Q: Which surface of the target, an anti-sigma factor antagonist from Phycisphaerales, does this 63-residue minibinder cover?

Target: MSNAPTITALPDGVLIAIAGDIDYSCTTALRGSIREELDKKPQRMIIDLQNVPYMDSSGVAVLVEALQAQTKGKRKLAVCCLQDKVKGIFEIARLDMVFKIFNSVDEAKEA

Starting binder: MILDKFIRIAELYEEATNPDERLRYIAEFIDEIERYNRLPTSAETRIEFEAAVELFTRVLLLN

Here is the predicted structure of the unmutated complex.
Amino acid sequence: MSNAPTITALPDGVLIAIAGDIDYSCTTALRGSIREELDKKPQRMIIDLQNVPYMDSSGVAVLVEALQAQTKGKRKLAVCCLQDKVKGIFEIARLDMVFKIFNSVDEAKEA
Amino acid sequence: MILDKFIRIAELYEEATNPDERLRYIAEFIDEIERYNRLPTSAETRIEFEAAVELFTRVLLLN
């Protein structure tokens, strides 16, 4: 079961680490946690998915919403550490053309 | 045509002002992409599928 994400302050933004499967049953709670951080208007947001083995379309939509909020404010959003199943849905939907995707948190911090 | 369905979802997304509706349409786009990805591939079907994915990314980037 997915728990509340771990929020870590960065000098120029926020790191949101999510753990567990992301599906319809938890997207409302996840969306709320992410919105709370978006309302702070961080210069950048990094979403760490290293502990997310599965994500369905509702989970991806929440990430797109976060990207759109950051982009509207001319702020950055990055996603990192995609596991194989999650990478599959991103690749099918060409989300590499939408998101900045990195293999590690450190790489996302350097972007 | 499979592209017609994606065009309709894009129209509904662009017309929606309710954030919950917009989220649902994004999820619906992705669900339809996954569904059509599982269909048998022909040259014509692949061209339409690639156009639909391009529409999806353009809709997201413009909004």
């Amino acid at each position: 079961m997915s728990n509340a994400p771990t929020i870590t302050a960065l000098p120029d933004g926020v790191l949101i680490a999510i753990a567990g499967d992301i599906d319809y049953s938890c997207t409302t709670a996840l969306r709320g946690s992410i919105r709370e951080e978006l309302d702070k208007k961080p210069q950048r947001m990094i979403i760490d998915l290293q502990n997310v083995p599965y994500m369905d379309s509702s989970g991806v939509a929440v990430l797109v919403e976060a990207l759109q909020a950051q982009t509207k404010g001319k702020r950055k959003l990055a996603v990192c550490c995609l596991q194989d199943k999650v990478k599959g849905i991103f690749e099918i939907a060409r989300l590499d053309m939408v998101f900045k995707i990195f293999n590690s948190v450190d790489e996302a911090k350097e972007a | 045509m499979i592209l017609d369905k994606f065009i309709r979802i894009a129209e509904l997304y662009e017309e929606a002002t309710n954030p919950d509706e917009r989220l649902r349409y994004i999820a619906e786009f992705i669900d339809e992409i996954e569904r059509y990805n599982r269909l048998p591939t022909s040259a014509e079907t692949r061209i339409e599928f690639e156009a639909a994915v391009e529409l999806f990314t353009r809709v997201l980037l413009l909004n």

A: A mostly helical patch. Its center is nonpolar, including Val60, Ala61, Val64, Ile92, Ala93 and Leu95, bordered by polar Arg31, Ser57, Gln68 and Arg94. The binder's second and third helices make most of the contacts. All structures and binding changes here are computed, not measured.

Q: Each round modifies the template, the best design so far. Is predicted binding impaired by Ala27Asn, Phe56Tyr, Leu60Val and Leu61Arg?

A: Yes, severely, and no reliable complex emerges. In the template, Ala27 rests against the target's Ser57, Phe56 against its Ala93 and Leu95, and Leu60 against its Val64. Adding polar groups near this oily surface may be costly.

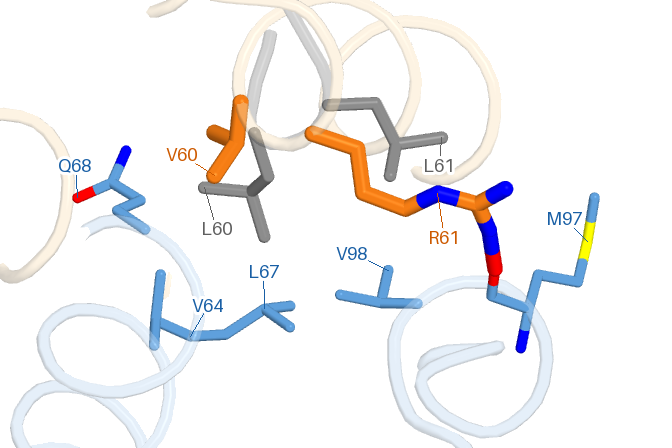
Leu60Val and Leu61Arg near the target's Val64, Gln68 and Met97, with old side chains gray, new ones orange and target residues blue. Here and below, any dashes link polar atoms that lie close in one sampled model; the discussion ignores those that don't recur across predictions.

Q: Is modelled binding diminished in the Asp20Lys, Ala27Val, Leu60Tyr variant?

A: Yes, greatly, leaving its placement uncertain. Asp20 forms a salt bridge with the target's Arg31, which lysine would probably repel, but the three effects cannot be separated.

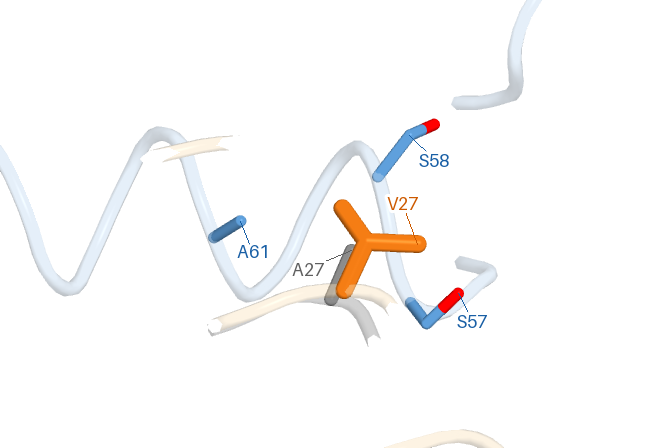
Ala27Val beside the target's Ser57, Ser58 and Ala61.

Q: Would an Ala27Gly, Ile30Pro, Glu34Val, Phe56Asn variant be expected to lose grip?

A: Yes, badly, with no trustworthy pose. Ile30 lies against the target's Ser57, Val60 and Ile89. Proline there and glycine nearby probably destabilize the second helix, while Asn56 gives up an aromatic ring.

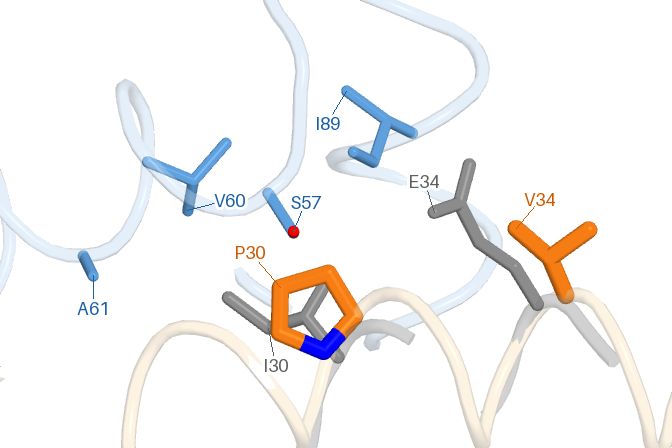
Ile30Pro and Glu34Val, overlaid on the template's pose, near the target's Ser57, Val60 and Ile89.

Q: Is a Tyr13Ser, Asn37Ile, Val53Glu, Leu61Gly variant predicted to bind more tightly than the template?

A: No, far more weakly, and its position is unresolved. Serine is probably too short to keep Tyr13's hydrogen bond to the target's Gln68. Glu53 also puts a charge where valine touches the target's Ala93 and Arg94.

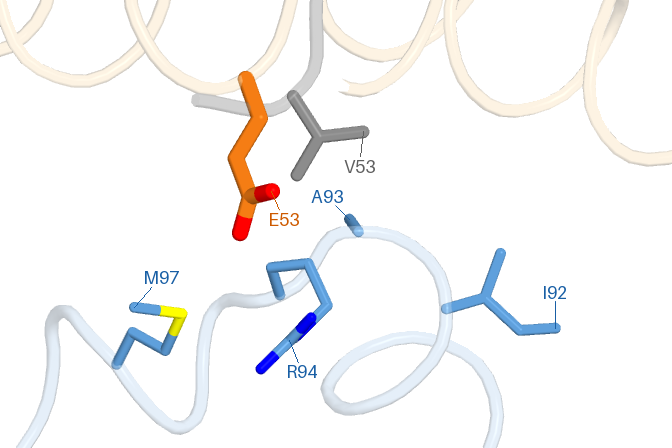
Val53Glu near the target's Ile92, Ala93 and Arg94.

Q: Do Tyr13Trp, Leu23Lys, Leu60Arg and Asn63Asp enhance computed affinity?

A: No, it is sharply diminished, without a dependable structure. Leu23 nestles among the target's Arg31, Ala61, Val62 and Glu65. Replacing both it and Leu60 with charged residues probably spoils nonpolar packing.

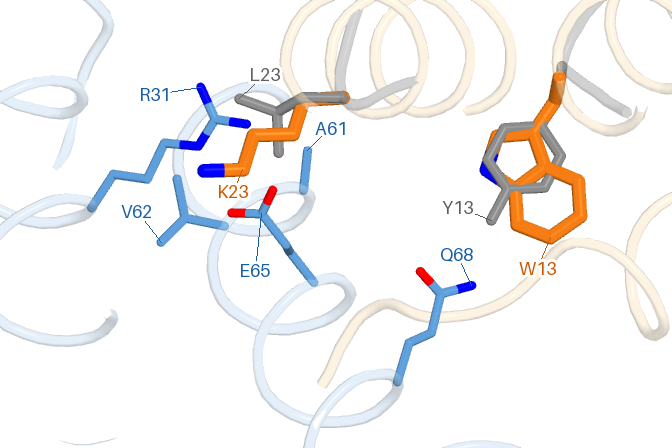
Leu23Lys and Tyr13Trp, overlaid on the template's pose, near the target's Arg31, Glu65 and Gln68.

Q: True or false: with Glu34Asn, Leu60Ile and Leu61Phe, predicted binding falls below the template's.

A: False; it is about equal. Phe61 reaches the target's Val64, Leu67, Leu95 and Val98, whereas leucine only grazes its Met97. But Ile60 shifts from the target's Val64 to Gln68, Thr57 leaves its Val98, and Asn34 barely meets its Ile89. Gains and losses may cancel, and the starting design remains the template.

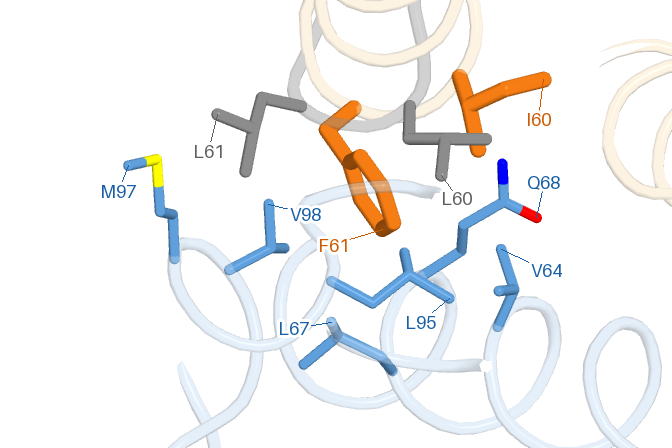
Leu61Phe and Leu60Ile near the target's Val64, Leu67, Gln68 and Val98.

Q: Do Ala27Val, Val53Arg and Thr57Ile impair predicted binding?

A: Not at all; it is enhanced, and this becomes the template. Val27 touches the target's Ser58 as well as Ser57. Arg53 hydrogen-bonds to the backbone of the target's Ile92 and lies along its Arg94, despite their like charges. Ile57 keeps threonine's contact with the target's Val98 and adds Arg94. Fuller packing and the new bond may both help.

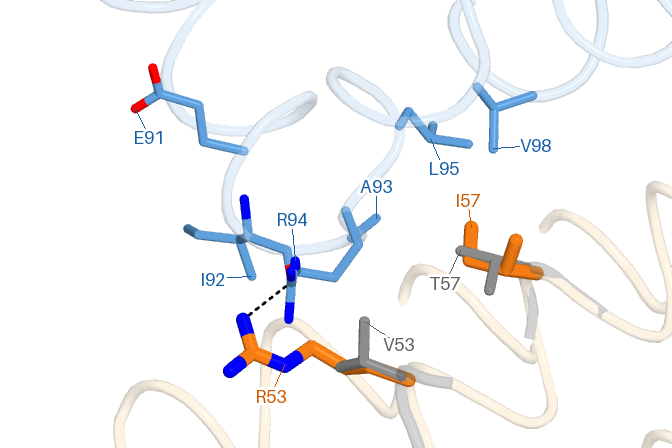
Val53Arg and Thr57Ile near the target's Ile92, Arg94 and Val98.

Q: Is computed binding diminished by Ile26Leu, Ile30Val, Glu34Asp and Glu50Leu?

A: Yes, greatly. Leu26 still meets the target's Ala61 and Val64, but the shorter Val30 and Asp34 both lose its Ile89. Leu50 cannot keep Glu50's salt bridge to the target's Arg94, and Phe56 slips off its Ala93. These losses probably add up.

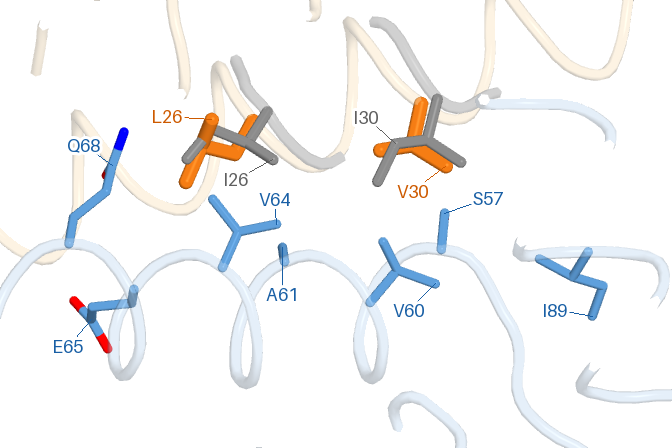
Ile30Val and Ile26Leu near the target's Val60, Ala61, Val64 and Ile89.

Q: Would Leu23Phe, Arg24Glu and Glu34Ile loosen the modelled grip?

A: No, it stays about the same, so the template stands. Phe23 trades the target's Glu65 for Thr27, keeping Arg31, Ala61 and Val62. Position 24 makes no lasting contact either way, Ile34 only skims the target, and Ile30 loses the target's Ile89.

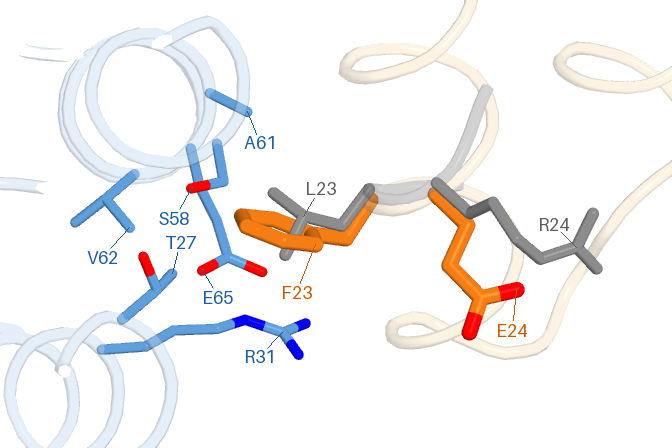
Leu23Phe and Arg24Glu, with the target's Thr27, Arg31, Ala61 and Val62.

Q: Is a Tyr13Pro, Ile30Val, Leu60Phe variant expected to bind more tightly?

A: No, much more weakly. Pro13 loses the hydrogen bond to the target's Gln68, Val30 misses its Ile89, and Phe60 leaves its Val64. Phe56 also lifts off the target's Ala93 and Leu95. New polar links, from the binder's Glu14 and Arg22 to the target's Lys72 and Gln68, apparently cannot compensate.

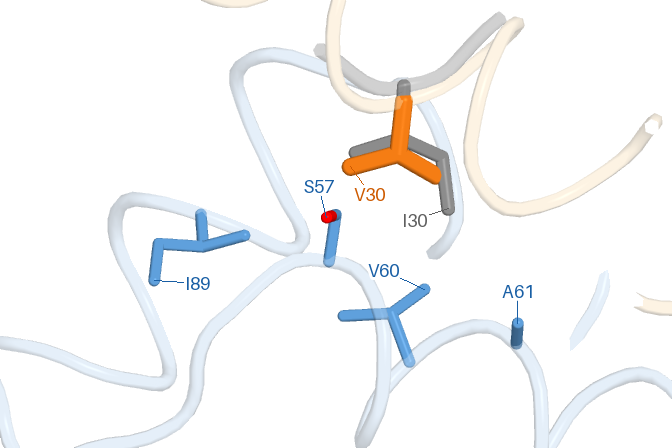
Ile30Val near the target's Ser57, Val60 and Ile89.

Q: Does the Asp20Arg, Ile26Val, Val27Ile, Glu34Ser variant show enhanced predicted affinity?

A: No, it is much diminished. Arg20 faces the target's Arg31, turning a salt bridge into a likely repulsion. Val26 keeps its partners, Ile27 exchanges the target's Ser57 for Ala61, and Ser34 loses its Ile89. The charge reversal is a plausible cause, though never tested alone.

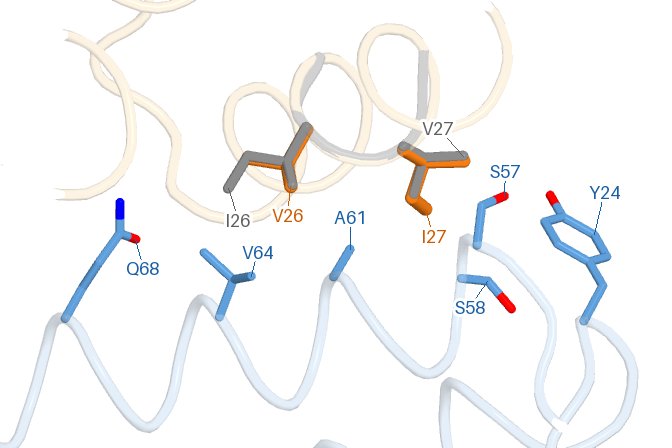
Val27Ile and Ile26Val near the target's Ser57, Ser58, Ala61 and Val64.

Q: True or false: Asp31Ser, Ile33Val and Leu60Trp weaken modelled binding.

A: True, drastically, and no credible pose remains. Asp31 hydrogen-bonds to the target's Ser57, and Ile33 covers its Ile92 and Ala93. Shorter replacements may fall short of those partners, while tryptophan may crowd the target's Val64.

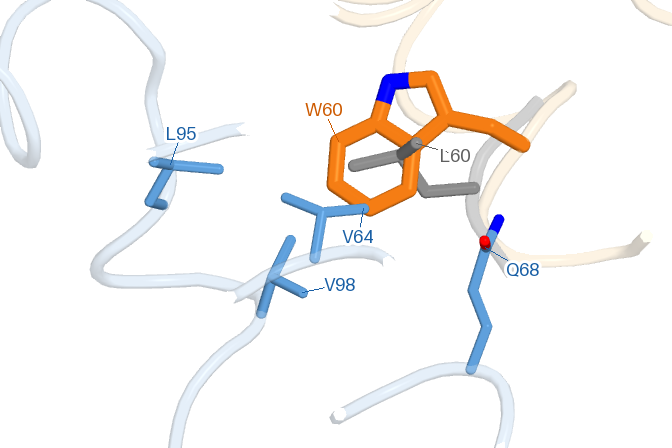
Leu60Trp near the target's Val64, Gln68 and Leu95.

Q: Is predicted binding impaired by Tyr13Leu, Leu23Glu, Asn37Asp and Leu60His?

A: Yes, heavily, with the docking left uncertain. Leu13 has no hydroxyl for the target's Gln68. Glu23 brings negative charge near its Glu65, and Asp37 does so beside its nonpolar Ile92. Any of these could contribute, as could the more polar His60.

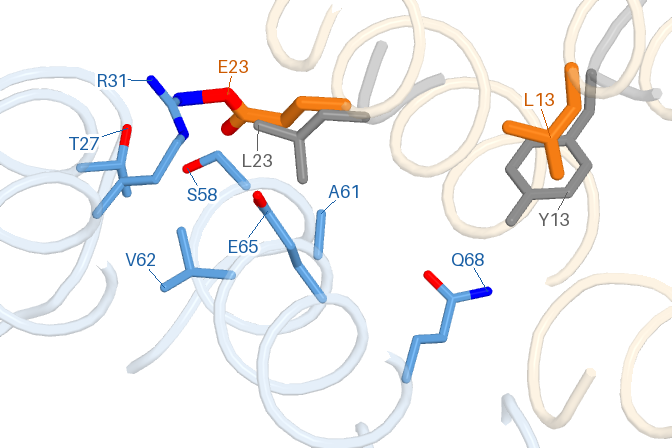
Leu23Glu and Tyr13Leu near the target's Arg31, Glu65 and Gln68.

Q: Do Tyr13Leu, Ile33Val, Glu34Gln and Phe56Asp diminish computed binding?

A: Yes, steeply, again without a reliable complex. Aspartate replaces the ring covering the target's Ala93 and Leu95, where burying a charge should be costly. Tyr13's hydrogen bond is also given up.

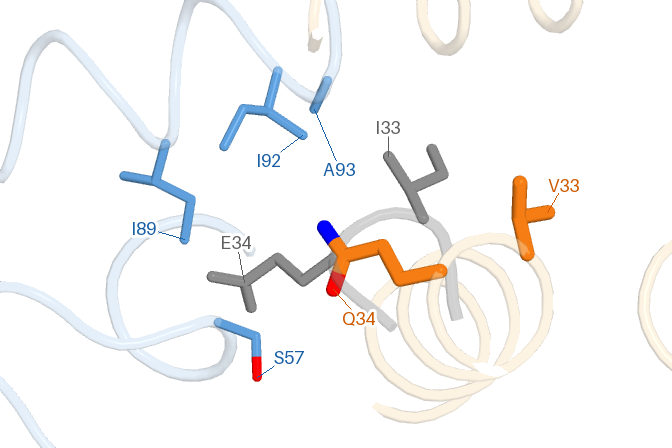
Glu34Gln and Ile33Val, overlaid on the template's pose, near the target's Ile89, Ile92 and Ala93.

Q: Would an Arg53Trp, Phe56Trp, Leu60Ala variant be expected to lose grip?

A: Yes, a great deal. Trp53 still touches the target's Arg94 but lacks arginine's bond to its Ile92 backbone, which Asn37 picks up. Trp56 makes no steady contact, and Ala60 no longer reaches the target's Val64. Larger rings apparently do not guarantee better packing.

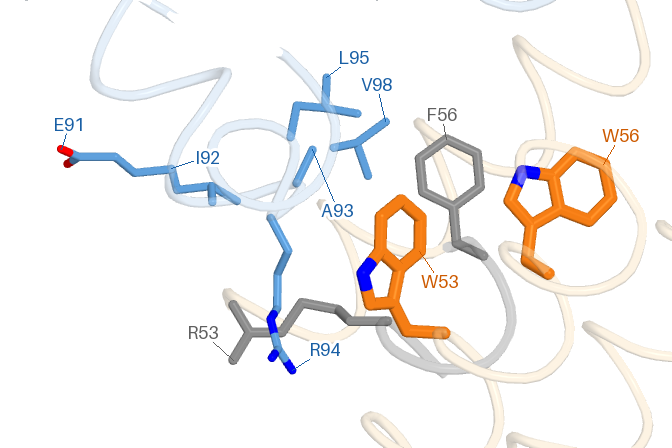
Arg53Trp and Phe56Trp near the target's Ile92, Ala93, Arg94 and Leu95.

Q: Is a Leu23Phe, Ile30Leu, Glu34Ile, Pro40Ala variant predicted to bind more tightly?

A: Yes, and it becomes the template. Phe23 sits against the target's Arg31, Ala61 and Val62. Leu30 exchanges the target's Ile89 for Ala61, and Asp31 gains a backbone hydrogen bond to its Ser57. Ile34 only brushes the surface, and Ala40, in a loop, makes no steady contact. Leu23Phe and Glu34Ile brought no gain alongside Arg24Glu, hinting that Leu30 or Ala40 matters, though neither is isolated.

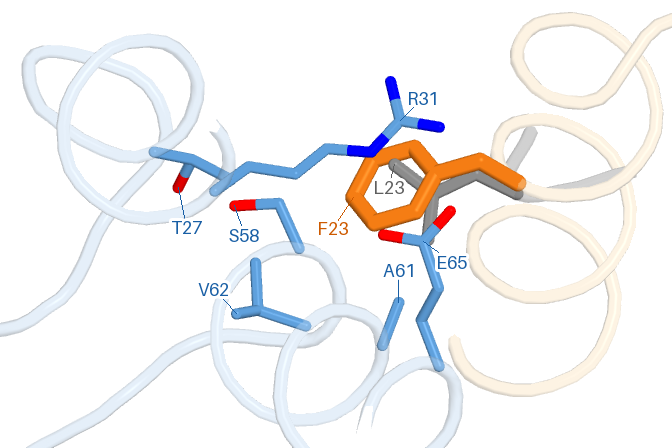
Leu23Phe near the target's Arg31, Ala61 and Val62.

Q: Do Asn18Asp, Arg24Glu and Val59Ala enhance modelled affinity?

A: No, it is comparable, and the template stays. Positions 18 and 24 have no steady target contact before or after, and Ala59 loses only a glancing touch on the target's Gln68. Such peripheral sites appear tolerant.

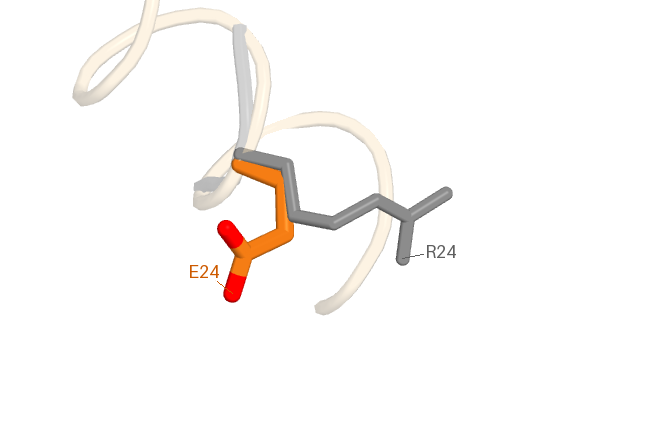
Arg24Glu, with no target residue close enough to be drawn.

Q: True or false: with Ile26Arg, Glu50Leu and Glu54Asp, predicted binding falls.

A: True, it binds less well. Arg26 keeps contact with the target's Ala61 and Val64 and adds a hydrogen bond to its Gln68. However, the salt bridge to its Arg94 disappears, Ile33 leaves its Ile92 and Ala93, and Phe56 leaves its Leu95. These losses seem to outweigh the new bond.

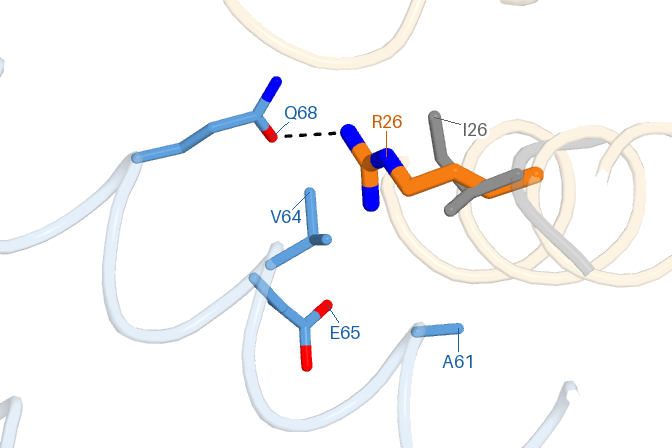
Ile26Arg near the target's Ala61, Val64 and Gln68.

Q: Is computed binding impaired by Val27Phe, Ile33Leu, Glu54Ala and Asn63Arg?

A: Yes, it is impaired. Phe27 touches the same two target serines as valine, and Leu33 loses the target's Ile92. Leu30's contact and Asp31's backbone bond with its Ser57 vanish, as does Phe56's contact with its Leu95. Positions 54 and 63 barely engage the target, so the ring or Leu33 may be disturbing the fit.

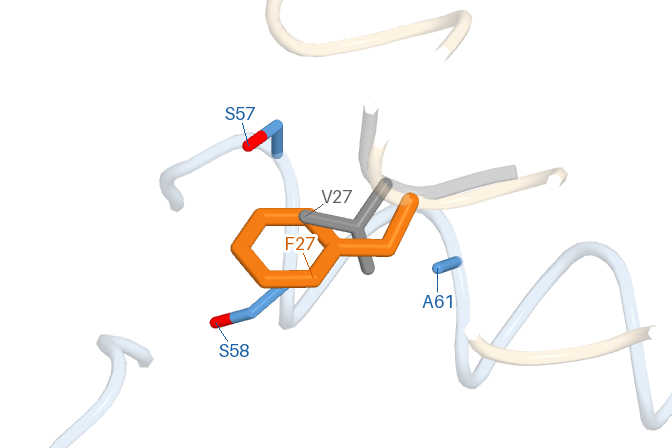
Val27Phe beside the target's Ser57, Ser58 and Ala61.

Q: Which design comes out best?

A: The template carrying Ala27Val, Val53Arg and Thr57Ile, followed by Leu23Phe, Ile30Leu, Glu34Ile and Pro40Ala. It is predicted to bind far better than the start, with a confidently modelled interface.

Its sequence: MILDKFIRIAELYEEATNPDERFRYIVEFLDEIIRYNRLATSAETRIEFEAARELFIRVLLLN

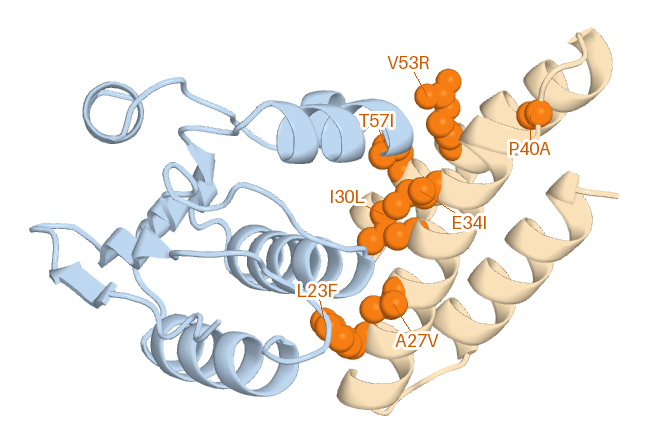
The final complex, with the target pale blue, the binder pale orange and side chains that differ from the start as orange spheres.

Q: What does this target want from a binder?

A: The predictions favor a nonpolar center of well-fitted side chains. On the second helix, that means Phe or Leu at 23, Ile26, Val27, Leu30 and Ile33, covering the target from Ser57 to Val64 and at Ile92 and Ala93. On the third, Phe56, Ile57 and Leu60 cover its Leu95, Val98 and Val64.

Around the rim, they favor Tyr13 for the target's Gln68, Asp20 for its Arg31, Asp31 for its Ser57, Glu50 for its Arg94, and Arg53 for its Ile92 backbone.

They disfavor variants with charge at 23, 56 or 60, positive charge at 20, proline within a helix, or shortened side chains at 30 and 33. Every variant that replaces Phe56 or erodes its contacts fares worse. Because substitutions always come in groups, each single-position preference remains an inference.